# Side-chain requirements of a minibinder modelled against FliM

FliM is a switch protein of the flagellar motor, taken here from *Caulobacter vibrioides*. The site considered is a largely helical surface that mixes nonpolar and charged side chains, and the binder is a 118-residue miniprotein that faces it with its second and third helices. None of these designs has been made or assayed; all structures and binding effects are computed.

Target sequence: MADELDDQAAMAQWASENPPGGGEGVNEFGDFSGGMGGWDDGGGDGASERILNQDEIDSLLGFDLSGDGSDDRTGIRAIINSALVSYERLPMLEIVFDRLVRLMTTSLRNFTSDNVEVSLDNISSIRFGDYLNSIPLPAILAVFRAEELDNYGLLTVDSNLIYSIVDVLLGGRRGTAAMRIEGRPYTTIERVLVQRMIEVVLHDLKSAFEPLHPVSFSLDRLETNPRFAAIARPANAAILVKLRIDMEDRGGRIELLLPYATLEPIRKMLLQQFMGEKFGRDNIWEGHLATELWTTQMEVRAVLDEQQVPLSRVLNMQVGDTLMLNATPDSLVELRAGAIPLTRGRMGRRNHSIAVRAEAPLTPAAKKAVQKLK

Starting binder: SDEELEEIKQRVAELLDKIIQLAERLEEAGDPELLRKLEEEIYELLLEAWGLMRELLKAEEGNPEELDKLIEALLALEELIRILLQAVEQMRQGDPEKAEELLKRAEELIREVEELKK

Predicted starting complex, target first:
Amino acid sequence: MADELDDQAAMAQWASENPPGGGEGVNEFGDFSGGMGGWDDGGGDGASERILNQDEIDSLLGFDLSGDGSDDRTGIRAIINSALVSYERLPMLEIVFDRLVRLMTTSLRNFTSDNVEVSLDNISSIRFGDYLNSIPLPAILAVFRAEELDNYGLLTVDSNLIYSIVDVLLGGRRGTAAMRIEGRPYTTIERVLVQRMIEVVLHDLKSAFEPLHPVSFSLDRLETNPRFAAIARPANAAILVKLRIDMEDRGGRIELLLPYATLEPIRKMLLQQFMGEKFGRDNIWEGHLATELWTTQMEVRAVLDEQQVPLSRVLNMQVGDTLMLNATPDSLVELRAGAIPLTRGRMGRRNHSIAVRAEAPLTPAAKKAVQKLK
Amino acid sequence: SDEELEEIKQRVAELLDKIIQLAERLEEAGDPELLRKLEEEIYELLLEAWGLMRELLKAEEGNPEELDKLIEALLALEELIRILLQAVEQMRQGDPEKAEELLKRAEELIREVEELKK
Repeated sequence: MADELDDQAAMAQWASENPPGGGEGVNEFGDFSGGMGGWDDGGGDGASERILNQDEIDSLLGFDLSGDGSDDRTGIRAIINSALVSYERLPMLEIVFDRLVRLMTTSLRNFTSDNVEVSLDNISSIRFGDYLNSIPLPAILAVFRAEELDNYGLLTVDSNLIYSIVDVLLGGRRGTAAMRIEGRPYTTIERVLVQRMIEVVLHDLKSAFEPLHPVSFSLDRLETNPRFAAIARPANAAILVKLRIDMEDRGGRIELLLPYATLEPIRKMLLQQFMGEKFGRDNIWEGHLATELWTTQMEVRAVLDEQQVPLSRVLNMQVGDTLMLNATPDSLVELRAGAIPLTRGRMGRRNHSIAVRAEAPLTPAAKKAVQKLK
Repeated sequence: SDEELEEIKQRVAELLDKIIQLAERLEEAGDPELLRKLEEEIYELLLEAWGLMRELLKAEEGNPEELDKLIEALLALEELIRILLQAVEQMRQGDPEKAEELLKRAEELIREVEELKK
């Protein structure tokens, strides 16, 4: 009991000393902000000791594993740091999370026997330390392991959702407009119910990744103090996915955080349009593209960003409205022919026109389409 | 009602039978694709166990001693299913000795649950 109260007080103090974002402004935009880069090889082994000094914590998190004196780790860090200057969009990850949202809607309806809707608020990049500082307390933080990636992720459940789930599953009085006393420890039953919900979400995440790359996600532990959920160095970049869970007159948020280091083994797949070969009929389009490449001209599109927005928002769009993009001026732009990604490039200016300079070789999908001509 | 409890009791027994069948199939599995299919089937049993517990807790008042036994049985089934999930993970990690230890623990727990049916 005293340990939980001390943890809650430390979490509250830590949060107050490290306010989220440093500003009070709106944070409704900024998908994929914070840049994209290579990953640390980080991934903590599980902590086995009850009292961990800072060196042991750093070792478990993998953040202080720099190469001694140098260049192997410096090279990787330079790649990571250069990508942190610009946002890099991971198109296949957006598809995975769109699939996750649909799976979660079905699974959470079954889990709660209630009308549940899951929606994706945004996907963005964030520094891990900034994220931990931004978490409104109280919350439950689930540390999970991506087994095939040999690394960790974080899933945060806000207090509104915790009490909404408890209320729905127990049919009781708690969790409605009832008083929420911060710092109160959750009961054993409340923790079990939230853990079960988390396990459902992690299973859906596995299913969402399956067409791209089989990854199993297992729950490692639950924490209420962000200091014990530090799975990455504070300066390391991570993908933050914010999900909204709506249940008639209640609900809350789930936030999924995946350090880029966790995604590194599949980064190549995440950067490419892999979906057509695994999800359907793009083989015909790839064959058609290869034929068109040998004839004369084809339409090439420079894609700054793709977003899924509600249909109602599109239908109500007016002149003068602003749509925030998940891109920065330094973000690479994907050049496409139809659904086939050709290459990525950097926007710039040539004369008085906007231009894109190719920064990468042709994608495997484009090369494969050419090979299928013969 | 007593009818609700009897129906839940039958479904608990059916769940145990499904768990036993999956445990036997798991002992013989060596194919990674088969292991993945078994993992999905085992996970579905976990969802079923949670559903049965929820129905049991919402059932109207019946024999309190019988209710307590069903709760214990469902909690033991949930633990059993989690042990099977751990065994699948150990088999995928290439540790058949640890997986065999987990399956032996599952056999012991199955016997305990079968004692509760009495």

In the starting model, binder helix 2 pairs R36 with target E210, and E39 and E40 with target K206. Binder E40 and Y43 meet target H203, while W50 and R54 engage target F111. From helix 3, E78, R82 and R92 form salt bridges with target R196, E199 and E148, respectively. Each mutant is compared with the parent sequence, meaning the best design up to that point.

## W50V

The predicted affinity of W50V shows a steep decline from the parent sequence. The tryptophan lies against target F111 and R196, whereas the valine mutant cannot be placed reliably. A small, branched side chain probably cannot cover the surface spanned by the indole ring.

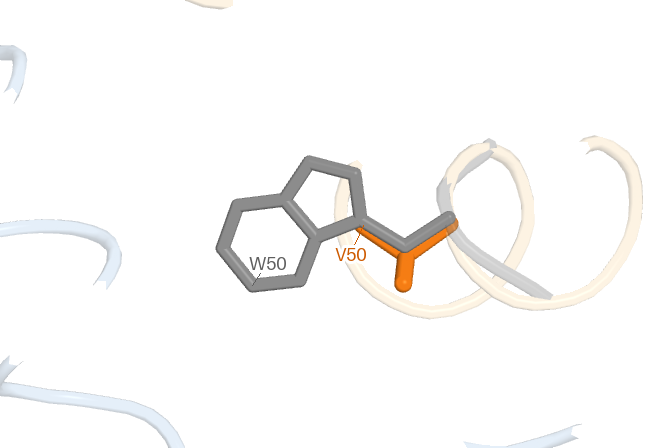
W50V, with the old binder overlaid on the new pose and the old side chain in gray, the new in orange; target residues, blue in the close-ups, are too distant to appear here. These views use one predicted model apiece and draw its polar contacts as dashes; only those that persist from model to model count as bonds in the text.

## M53F

Our model estimates that M53F greatly diminishes binding. M53, on binder helix 2, has no persistent target contact, and phenylalanine yields no dependable complex. The contacts do not explain this loss.

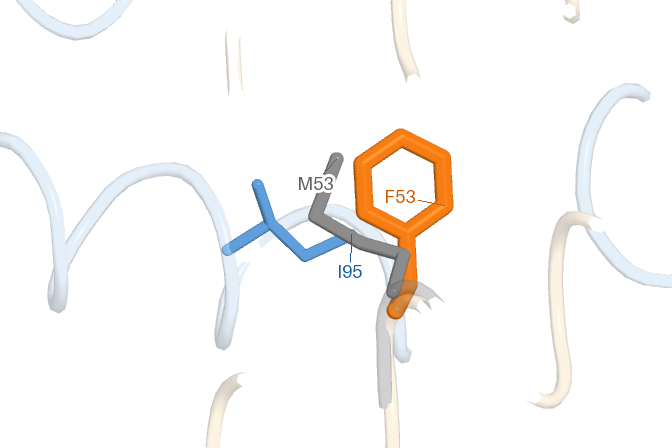
M53F, with the old binder overlaid on the new pose, near target I95.

## M53W

Should M53W be made, recognition of the target is expected to improve greatly. Where methionine has no lasting partner, tryptophan rests against target L193 and R196. Since phenylalanine fares poorly, aromatic character alone seems insufficient, and the larger indole may be needed to reach the leucine and the arginine's aliphatic stem. M53W is carried forward.

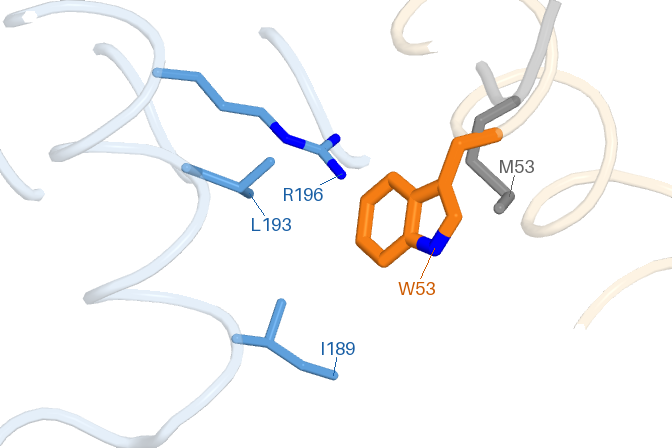
M53W beside target I189, L193 and R196.

## E78Q

The model indicates that E78Q severely weakens the interface. Binder E78 forms a salt bridge with target R196, and with glutamine no convincing binding mode emerges. The two side chains are similar in size, which points to the negative charge as the important property.

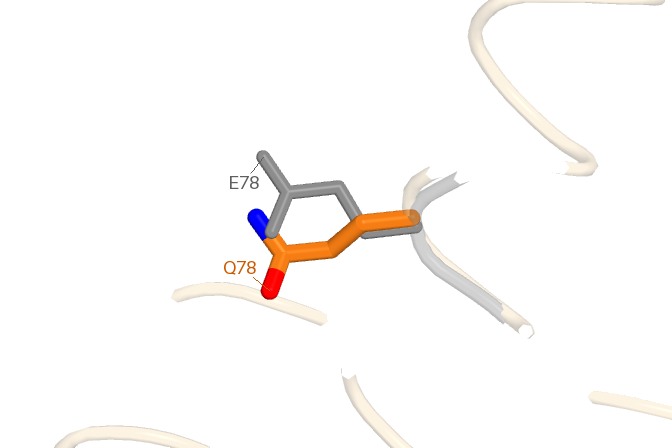
E78Q, with the old binder overlaid on the new pose and no target residue near enough to draw.

## R82Q

R82Q can be thought of as a large downgrade to predicted binding. The arginine pairs with target E199, while the glutamine mutant has no reliable placement. A shorter, neutral side chain presumably cannot replace that ion pair.

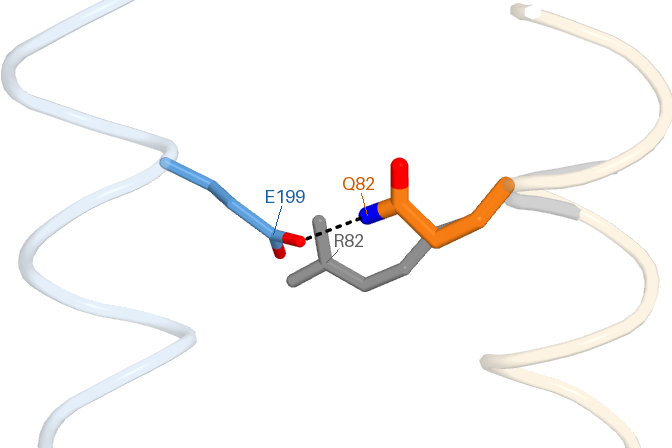
R82Q, with the old binder overlaid on the new pose, near target E199.

## Y43F and R82H

For Y43F with R82H, computed affinity falls far below that of the parent sequence. Binder Y43 lies against target H203 and R82 pairs with target E199, but the mutant's position is uncertain. Histidine is short and mostly uncharged, so a lost salt bridge would agree with R82Q, although the missing tyrosine hydroxyl may also matter.

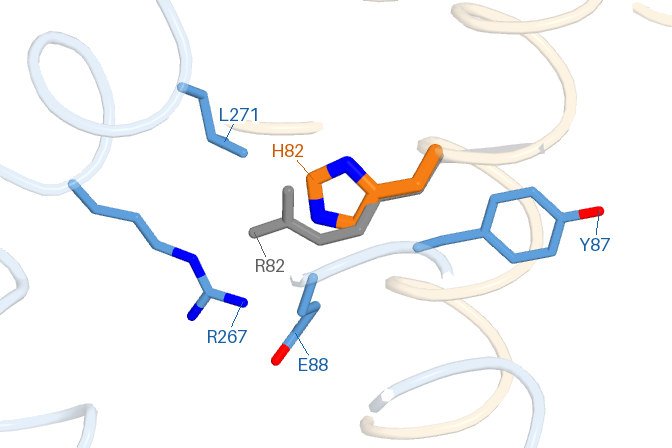
R82H, with the old binder overlaid on the new pose, near target Y87, E88, R267 and L271.

## G51K and Q93R

By our model's estimate, G51K with Q93R boosts binding. On helix 2, G51 has no regular partner, whereas lysine hydrogen-bonds to target N110. On helix 3, Q93 only grazes target E147 and E148, whereas arginine forms a salt bridge with E147, complementing this acidic patch.

The binder also shifts. Its K58 now hydrogen-bonds to the backbone of target L169 and rests on L170, and its E89 no longer sits near the like-charged target E148. Neither mutation can be credited alone, and both enter the parent sequence.

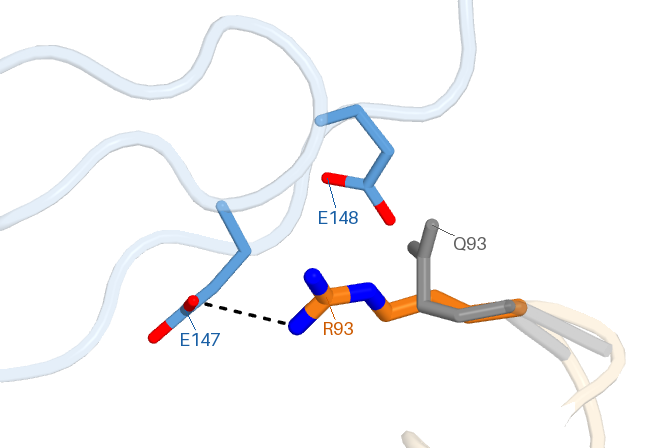
Q93R, with the old binder overlaid on the new pose, near target E147 and E148.

## E78D and R93Q

If E78D and R93Q are made together, recognition is predicted to deteriorate sharply. The parent's E78 and R93 pair with target R196 and E147, respectively, and the mutant gives no trustworthy complex. Aspartate keeps the charge but may be too short, while glutamine removes a charge altogether. Their effects cannot be separated.

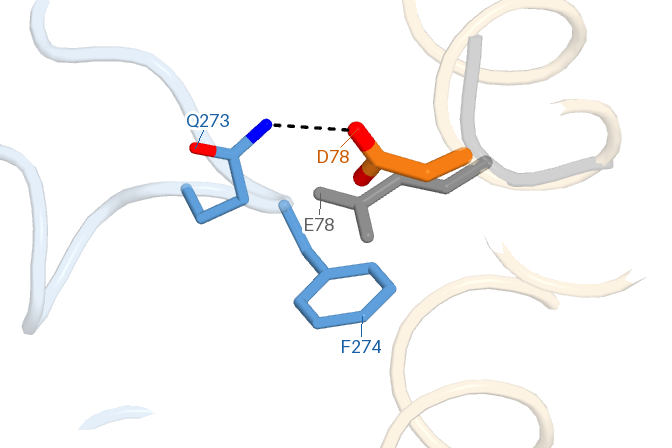
E78D, with the old binder overlaid on the new pose, near target Q273 and F274.

## E39I

According to the model, E39I greatly weakens the interface. Binder E39 forms a salt bridge with target K206, and isoleucine leaves the binding mode unresolved. A likely cause is that a nonpolar side chain offers the lysine no countercharge.

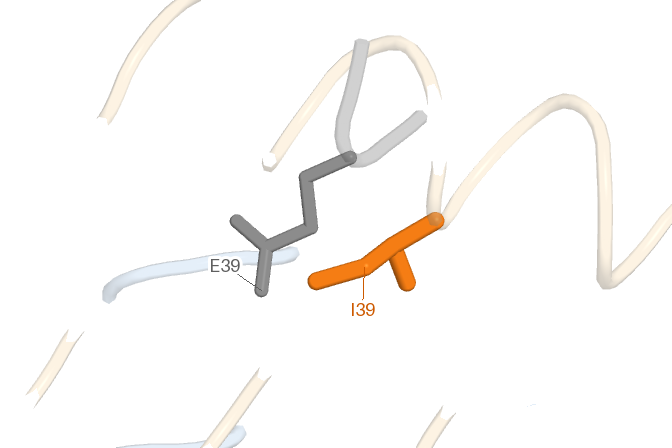
E39I, with the old binder overlaid on the new pose and no target residue within drawing range.

## W50M and R93Q

W50M with R93Q amounts to a major downgrade in modelled binding. In the parent, W50 lies against target F111, R196 and E199, and R93 pairs with target E147; the mutant cannot be positioned with confidence. Flexible methionine may be a poor substitute for a broad ring, in keeping with W50V, but the loss of the arginine could contribute too.

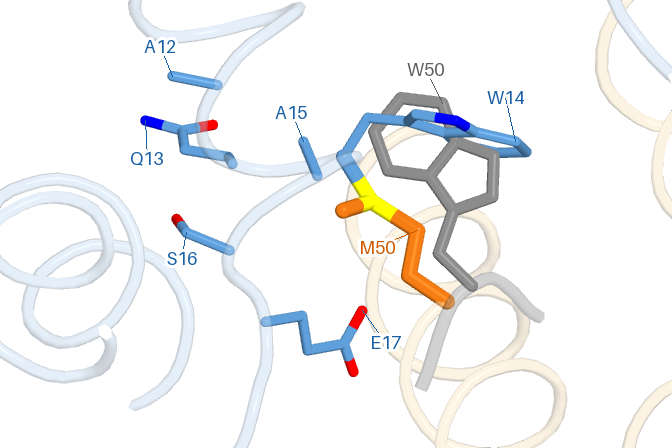
W50M, with the old binder overlaid on the new pose, near target residues A12 to E17.

## R82N and R93Q

The affinity predicted for R82N with R93Q is far lower than the parent's. Neutral amides replace the arginines that pair with target E199 and E147, and no credible complex results. Lost charge complementarity is a plausible reason, though each mutation's share is unknown.

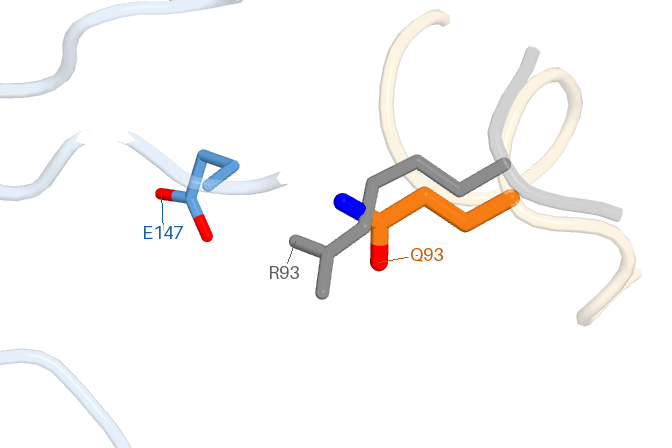
R93Q, with the old binder overlaid on the new pose, near target E147.

## R54L and E72D

Our model estimates that R54L with E72D enhances binding. R54 hydrogen-bonds to the backbone of target F111 and leans on L169, while leucine keeps only the L169 contact. Binder position 72, on helix 3, has no consistent target contact with either side chain.

As the binder shifts, its L57 meets target I189, and its E89 hydrogen-bonds to target S216 while again approaching the like charge of E148. Nonpolar packing may outweigh the lost backbone bond, but a contribution from E72D cannot be excluded. Both mutations are carried forward.

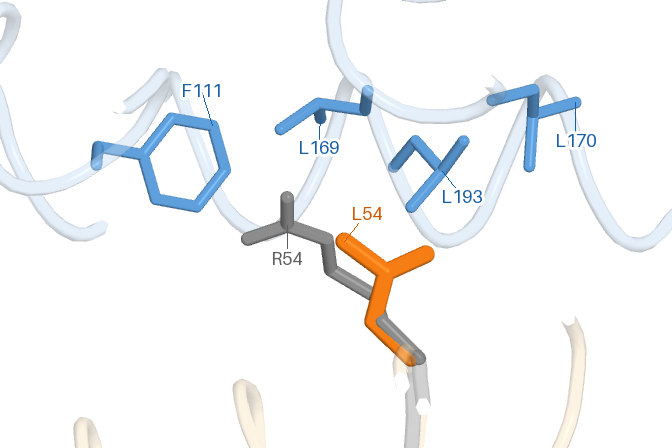
R54L among target F111, L169, L170 and L193.

## W50H and R92W

Should W50H and R92W be introduced, predicted recognition deteriorates greatly. Histidine retains the tryptophan's contacts with target F111 and R196, hydrogen-bonds to both (F111 through its backbone), and touches L169 in place of E199. Binder R92, which in this parent sits near the like-charged target K206, becomes a tryptophan lying against target I284 and W285.

The binder moves, bringing its E28 onto target L311 and its E33 into a salt bridge with target R281, while its L57 leaves target I189. The new contacts do not readily explain the decline, although a smaller ring at position 50 may be part of the cause.

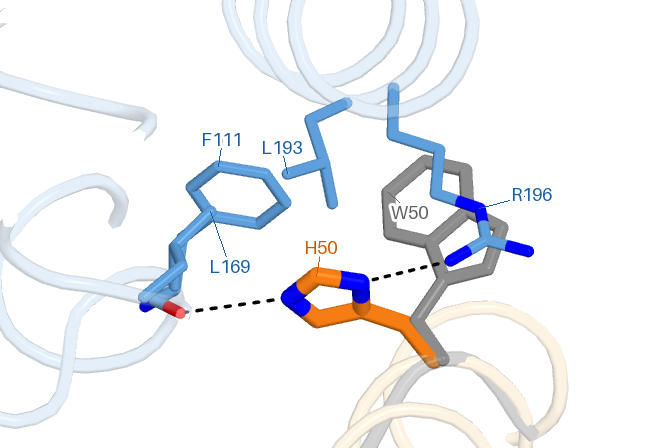
W50H, with the old binder overlaid on the new pose, near target F111, L169, L193 and R196.

## L47Y and L54M

The model finds that L47Y with L54M weakens the interface severely. On binder helix 2, L47 only brushes target N110 and V200, and L54 rests on target L169; the mutant has no well-defined placement. Tyrosine might crowd the interface, but the contacts establish no cause and neither mutation is tested alone.

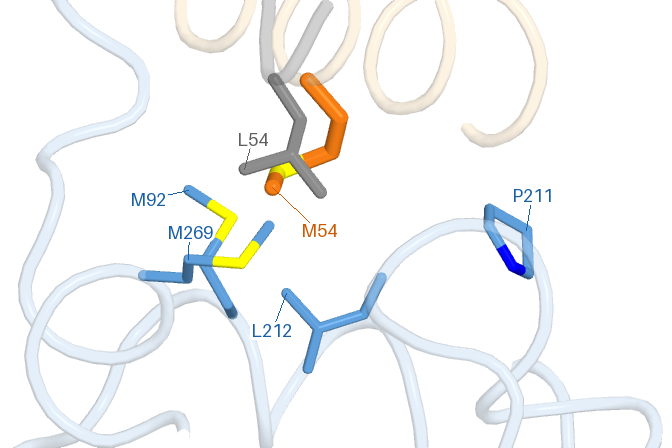
L54M, with the old binder overlaid on the new pose, near target M92, P211, L212 and M269.

## The combination of G51K, M53W, R54L, E72D and Q93R

The best design of the series carries these five mutations. Its interface is modelled with confidence, and its predicted binding is far better than that of the starting binder.

Final binder: SDEELEEIKQRVAELLDKIIQLAERLEEAGDPELLRKLEEEIYELLLEAWKLWLELLKAEEGNPEELDKLIDALLALEELIRILLQAVEQMRRGDPEKAEELLKRAEELIREVEELKK

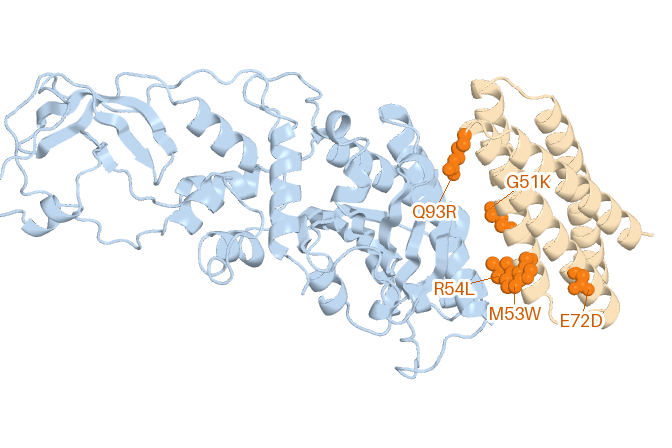
The whole final complex, with FliM in pale blue, the binder in pale orange and side chains that differ from the start as orange spheres.

Against this FliM surface, the predictions favor tryptophans at binder positions 50 and 53, both lying against target R196, with W50 also covering F111. Beside them, binder L54 and L57 meet target L169 and I189, while Y43 rests on target H203.

They also favor complementary charges around this center: glutamates at binder positions 39 and 78 for target K206 and R196, and arginine at 82 for target E199. Binder K51, which reaches target N110, and R93, which pairs with target E147, are supported as a pair, just as L54 is supported only together with D72.

The changes to avoid are smaller side chains at 50, phenylalanine at 53, and loss of charge at 39, 78 or 82. Shortening E78, neutralizing R93 and introducing Y47 with M54 also look unfavorable, although that evidence comes only from double mutants.